# Designing a nanobody against UPF0102 protein GH141_04730

The target, bacterial UPF0102 protein GH141_04730: MNRKSLGRRGEEIAQRFLKKQGYRILARNFHTRWGELDIVAQDGAEVVFVEVKTRTSSDFVRPEEAVNFKKQDHLRKAAEIWLAKNYSLEPPPCRFDVVAVIIKKDNEPEIEHLRDAFQ

The starting nanobody, numbered sequentially along its chain: EVQLVESGGGLVQAGGSLRLSCAASGSTSGITRMGWYRQAPGKQRVVVASITSSGIAFYSNSVKGRFTISRDNAKNTVYLQMNSLKPEDTAVYYCWLLQDFRVDYWGQGTQVTVSS

All structures and effects here are computed predictions, and binding was never measured.

## CDR3 and its neighbouring loops

What happens when the nanobody's phenylalanine 58 is changed to histidine and phenylalanine 101 to glutamate?

Result: The pair is predicted to be severely damaging, so the starting design remains the parent sequence, meaning the best so far. In the parent, Phe101 of CDR3 nestles among target Arg76, Ala79, Glu80, Leu83, Cys94 and Phe96, between a helix and a strand, and forms a backbone hydrogen bond with Cys94. Phe58 of CDR2 rests on target Ala84, Ser88 and Leu89. The variant has no reliable placement, plausibly because a charged glutamate suits that largely nonpolar pocket poorly, though His58 may contribute.

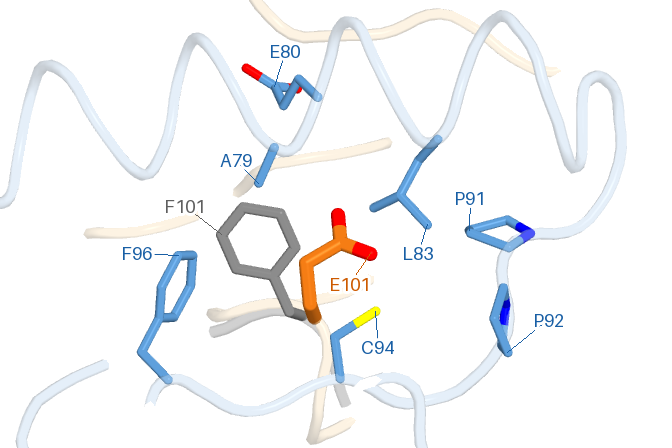
Phenylalanine 101 to glutamate, overlaid on the parent's pose near target Leu83, Cys94 and Phe96, with the old side chain gray, the new one orange and target residues blue. Throughout, dashed lines are the polar contacts of just the one model drawn; a bond that most other predictions lack is treated as absent in the text.

How does the nanobody fare with phenylalanine 101 to valine and arginine 102 to leucine?

Result: These substitutions are predicted to weaken binding greatly and are dropped. The parent's Arg102 forms salt bridges with target Glu46 and Asp116 and leans on Pro93. Leucine cannot pair with acids, and valine would fill less of the Phe101 pocket. Either loss could explain why no convincing complex emerges.

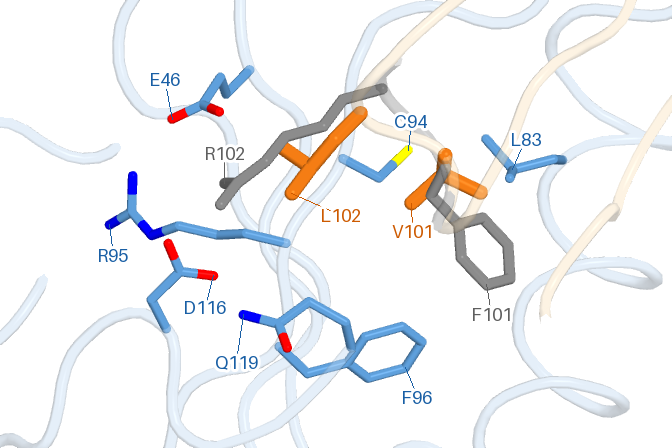
Phenylalanine 101 to valine and arginine 102 to leucine, overlaid on the parent's pose near target Glu46, Phe96 and Asp116.

What follows from arginine 33 to lysine in CDR1, with aspartate 100 to tryptophan in CDR3?

Result: The design is predicted to be highly damaging and is discarded. Arg33 had hydrogen bonded to the backbone of target Ser88 and lain against Pro91, while Asp100 touched target Gln119. Lysine keeps the charge but lacks arginine's flat, branched tip, and tryptophan adds considerable bulk. With the variant's position uncertain, the two effects cannot be separated.

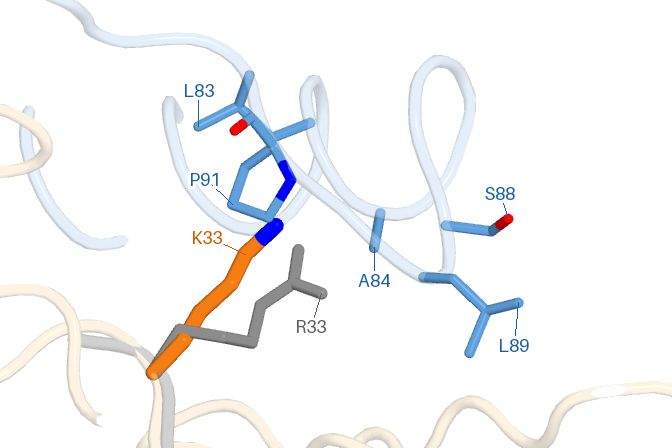
Arginine 33 to lysine, overlaid on the parent's pose near target Ser88, Leu89 and Pro91.

## Around the target's Ser88 and Leu89

What is the effect of serine 50 to alanine and tyrosine 59 to asparagine, both in CDR2?

Result: Binding is predicted to weaken, and the parent sequence stays. Ser50 hydrogen bonded to the backbone of target Leu89, whereas alanine, lacking a hydroxyl, only grazes that residue. Position 59 brushes Leu89 before and after. The nanobody also loses Ser53's backbone hydrogen bond to target Glu80 and Trp96's contact with Pro91, suggesting a wider loosening.

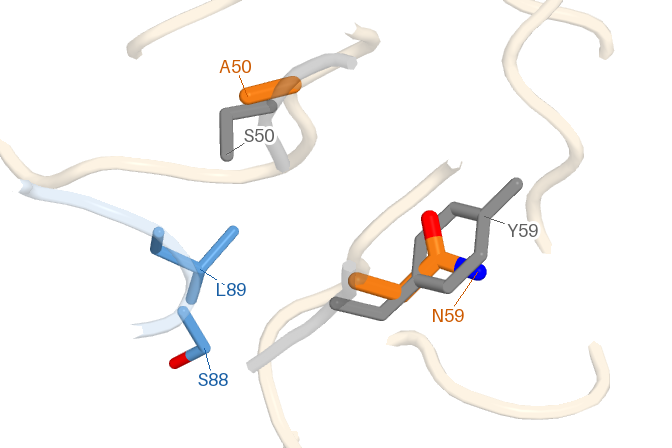
Serine 50 to alanine and tyrosine 59 to asparagine, with target Ser88 and Leu89.

What about arginine 33 to serine together with tyrosine 59 to lysine?

Result: This combination is predicted to be very damaging, yields no dependable pose and is set aside. Serine is probably too short to reach the target's Ser88 backbone as Arg33 did. Tyr59 had only a glancing contact with target Leu89, but a new charge there could also matter.

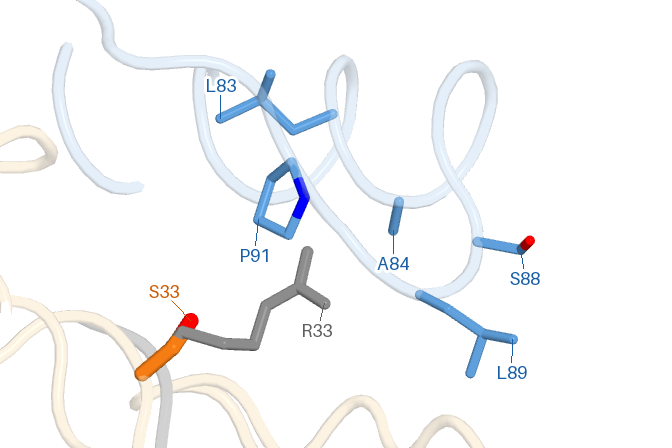
Arginine 33 to serine, with target Ser88, Leu89 and Pro91.

## The target's helix, strands and proline-rich loop

How do threonine 32 to histidine in CDR1 and arginine 102 to tyrosine affect the nanobody?

Result: They are predicted to weaken binding sharply, so neither is kept. Thr32 only skimmed target Glu80, while Arg102 paired with Glu46 and Asp116. Tyrosine offers a hydrogen bond but no positive charge, which may be why the variant finds no clear position. A bulkier residue at 32 is another possible cause.

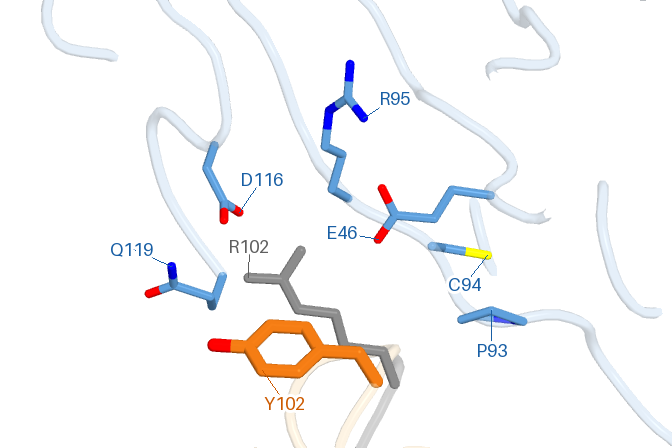
Arginine 102 to tyrosine, overlaid on the parent's pose near target Glu46, Pro93 and Asp116.

What comes of phenylalanine 58 to leucine with phenylalanine 101 to tryptophan?

Result: The pair is predicted to be tolerated, about level with the parent sequence, which is retained. Trp101 keeps the pocket contacts and the backbone bond to target Cys94, and adds a hydrogen bond to the backbone of Gln119. Leu58 holds target Leu89 but no longer reaches Ala84 or Ser88. Nanobody Ser50 and Ser53 each lose a hydrogen bond, and Tyr37 loses its packing against target Glu90. The pocket appears to accept a larger aromatic ring, with gains and losses perhaps cancelling.

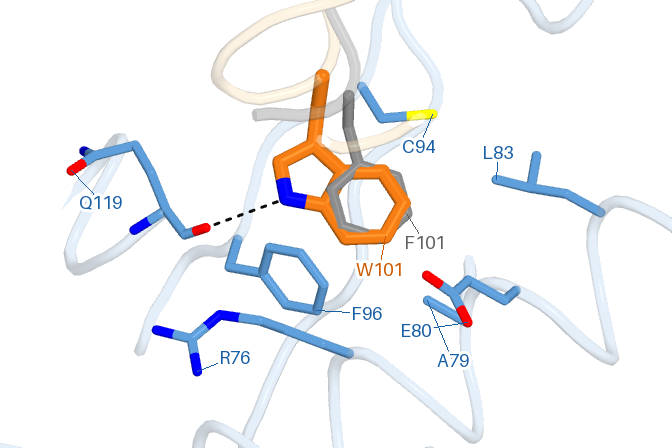
Phenylalanine 101 to tryptophan, with target Leu83, Cys94, Phe96 and Gln119.

How does CDR3 respond to leucine 98 to threonine and aspartate 100 to asparagine?

Result: These substitutions are predicted to be advantageous, and the design becomes the parent sequence. Thr98 gives up leucine's faint contact with target Pro91, and Asn100 sits against Gln119 as aspartate did. The contacts do not explain the gain. Removing a negative charge near the target's Glu46 and Asp116 might help.

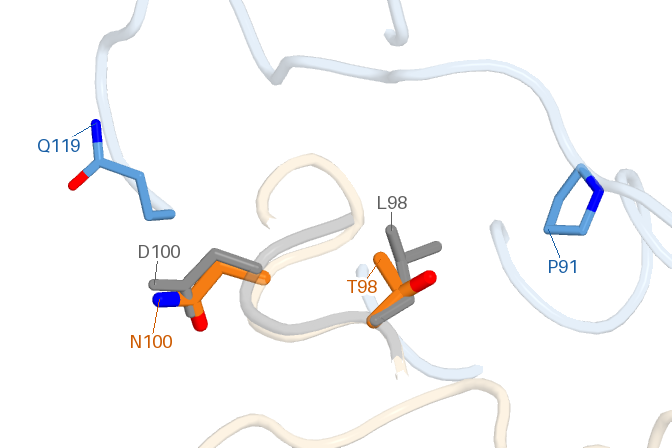
Aspartate 100 to asparagine and leucine 98 to threonine, with target Pro91 and Gln119.

What do phenylalanine 58 to tyrosine and tryptophan 96 to methionine do?

Result: A large weakening of binding is predicted, and both are left behind. Tyr58 keeps the contacts with target Ala84, Ser88 and Leu89, but Met96 in CDR3 fails to hold Pro91. Ser53 loses its backbone bond to target Glu80, although Arg102 gains contact with Arg95. Proline packs well against aromatic rings, making the loss of tryptophan the likelier cause.

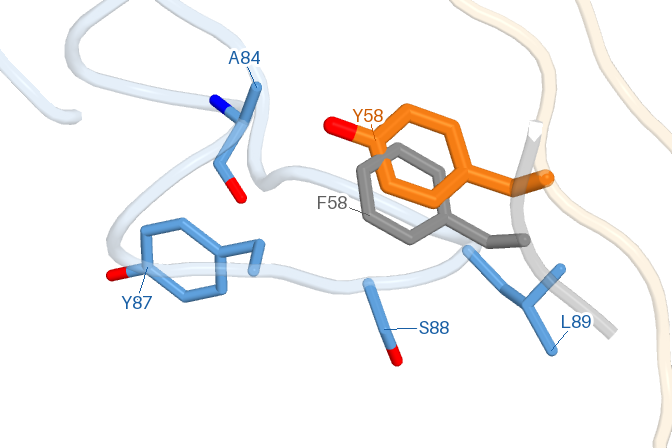
Phenylalanine 58 to tyrosine, with target Ala84, Ser88 and Leu89.

## CDR1 and CDR2 with partners in CDR3

What happens with arginine 33 to asparagine and threonine 98 to glutamine?

Result: Together they are predicted to be strongly damaging, and the parent sequence is unchanged. Asn33 still meets target Pro91 but loses the bond to Ser88, while Gln98 only brushes Pro91 and Pro92. Nanobody Tyr37 stops packing against target Glu90, and Phe101 against Ala79. An anchor seems to have gone with nothing replacing it.

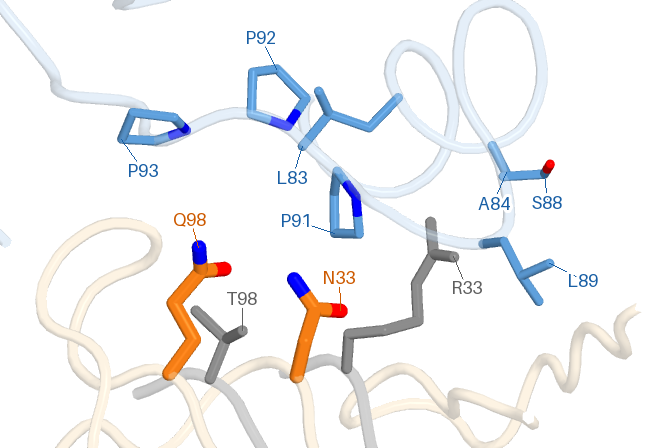
Arginine 33 to asparagine and threonine 98 to glutamine, with target Ser88, Pro91 and Pro92.

And if arginine 33 to asparagine is paired with aspartate 104 to asparagine in CDR3?

Result: This design is predicted to strengthen binding and takes over as the parent sequence. The nanobody shifts, and Asn33 now hydrogen bonds to the backbone of target Glu80 in the helix. Asp104 had no lasting contact, but Asn104 bonds to target Glu90 and the Pro91 backbone. In the framework, Tyr37 moves from target Glu90 to Leu89, and Val47 trades Leu89 for a backbone bond with Ser88. A neutral amide can plausibly approach Glu90 where aspartate was repelled, allowing an arrangement that suits Asn33.

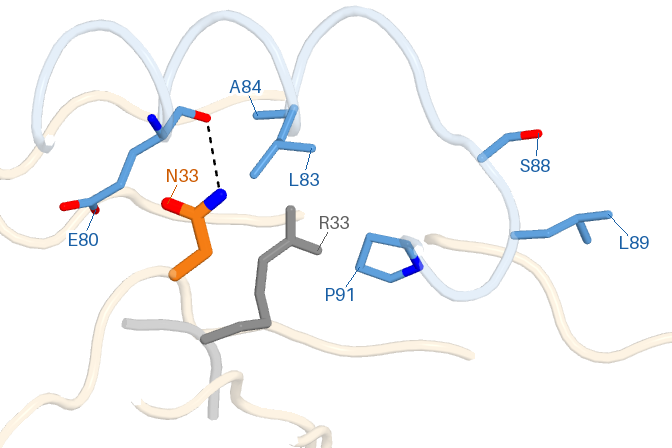
Arginine 33 to asparagine, with target Glu80, Ser88 and Pro91.

What results from serine 54 to alanine in CDR2 with threonine 98 to glutamine?

Result: The pair is predicted to be advantageous and is carried into the new parent sequence. Ala54 lies against target Trp34 as serine did, and a methyl group may suit that ring better. Thr98 only grazed target Pro91, whereas the longer Gln98 hydrogen bonds to the Pro92 backbone. Phe101 also gains packing against target Cys94. Gln98 made no such bond before the shift, so its value probably depends on the pose.

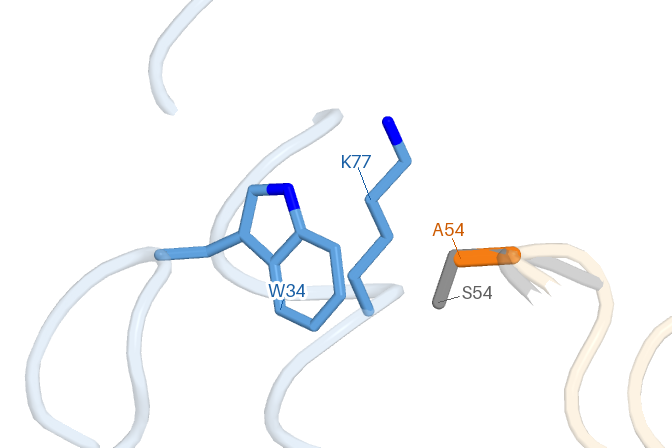
Serine 54 to alanine, with target Trp34 and Lys77.

What is the outcome of asparagine 33 to arginine and alanine 54 to serine?

Result: Restoring these starting residues is predicted to be severely damaging, and the design is rejected. The pose moves again, with Arg33 returning to target Ser88 and Pro91 in place of asparagine's hold on Glu80. Ser54 loses target Trp34, Tyr37 swings back to Glu90, and framework Gln44 leaves Leu89. Since serine reached Trp34 in the previous parent, arginine is the likelier driver of the move.

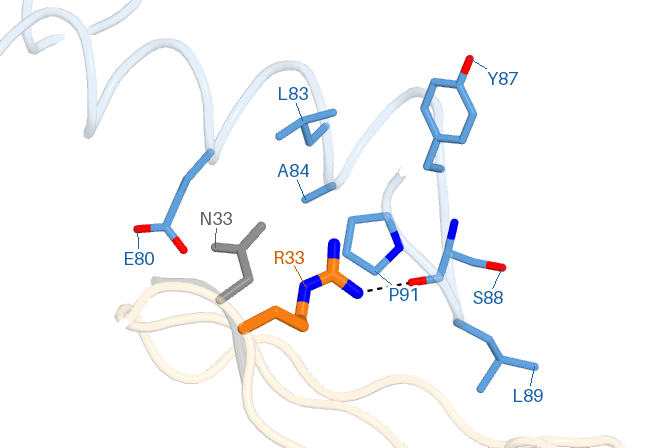
Asparagine 33 to arginine, with target Glu80, Ser88 and Pro91.

## The pocket and the acidic patch

How does the nanobody do with threonine 32 to asparagine and phenylalanine 101 to tyrosine?

Result: The substitutions are predicted to weaken binding and are not adopted. Asn32 rests on target Glu80 just as threonine did. Tyr101 keeps target Arg76, Cys94 and Phe96 but loses Ala79, Glu80 and Leu83. Its hydroxyl may fit poorly in the pocket, displacing the ring from the helix.

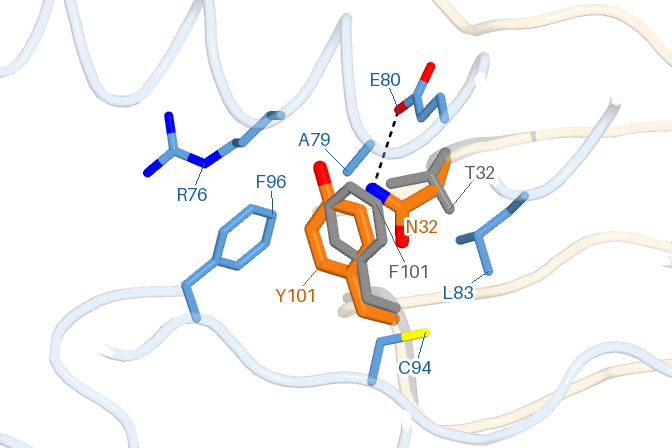
Phenylalanine 101 to tyrosine and threonine 32 to asparagine, with target Ala79, Glu80, Leu83 and Phe96.

What follows from glutamine 98 to valine and phenylalanine 101 to asparagine?

Result: Heavy damage to binding is predicted, so the parent sequence stands. Val98 cannot make glutamine's hydrogen bond to target Pro92 and merely skims Pro91. Asn101 retains only target Cys94, and Asn104 stops packing against Pro91. The backbone bond to Cys94 survives, suggesting that it is insufficient without the surrounding side-chain contacts.

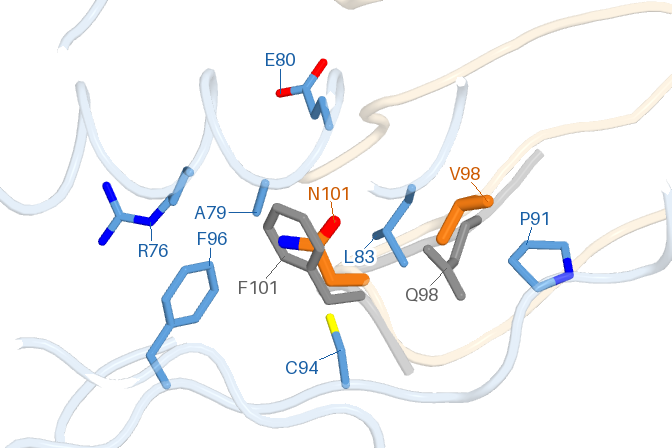
Phenylalanine 101 to asparagine and glutamine 98 to valine, with target Leu83, Pro91, Cys94 and Phe96.

What about threonine 32 to arginine with arginine 102 to methionine?

Result: This pair is predicted to be highly damaging and is discarded, with no trustworthy pose obtained. Methionine approaches arginine's length but cannot form its salt bridges with target Glu46 and Asp116. Arg32 may also crowd target Glu80, where threonine sat snugly.

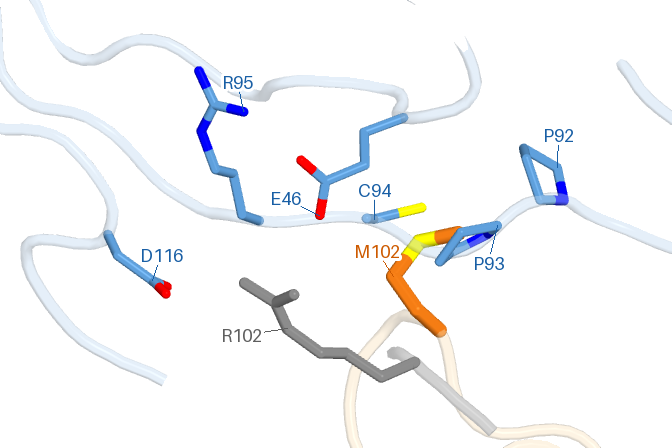
Arginine 102 to methionine, overlaid on the parent's pose near target Glu46, Arg95 and Asp116.

## What this target wants from a binder

The best design overall carries Asn33, Ala54, Gln98, Asn100 and Asn104. It is predicted to bind far better than the start, through a confidently modelled interface.

Its sequence: EVQLVESGGGLVQAGGSLRLSCAASGSTSGITNMGWYRQAPGKQRVVVASITSAGIAFYSNSVKGRFTISRDNAKNTVYLQMNSLKPEDTAVYYCWLQQNFRVNYWGQGTQVTVSS

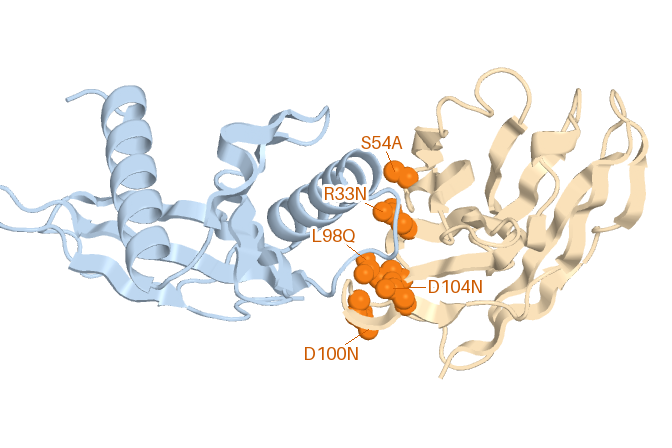
The whole final complex, with the target pale blue, the nanobody pale orange and side chains that differ from the start as orange spheres.

Substitutions always came in pairs, so preferences at single positions are inferences. The predictions favor a large aromatic residue at nanobody position 101, phenylalanine or possibly tryptophan, in the pocket lined by target Ala79, Leu83 and Phe96. Beside it they favor Arg102, paired with target Glu46 and Asp116.

Along the target's Glu90 to Pro92 loop, they favor nanobody Trp96 for packing and neutral amides at 98 and 104 for hydrogen bonds. With Asn104 present, they prefer Asn33, which joins Thr32 and Ser53 at target Glu80. Nanobody Phe58 covers the helix at Ile81, Ala84 and Lys85, Ala54 and Ile56 meet target Trp34, and framework Tyr37, Gln44 and Val47 hold target Ser88 and Leu89.

The predictions argue against small, charged or hydroxyl-bearing residues at 101, losing the positive charge at 102 or the ring at 96, and restoring arginine at 33 once the pose has shifted. On this acid-bearing face of the target, they also prefer asparagine to aspartate at 100 and 104.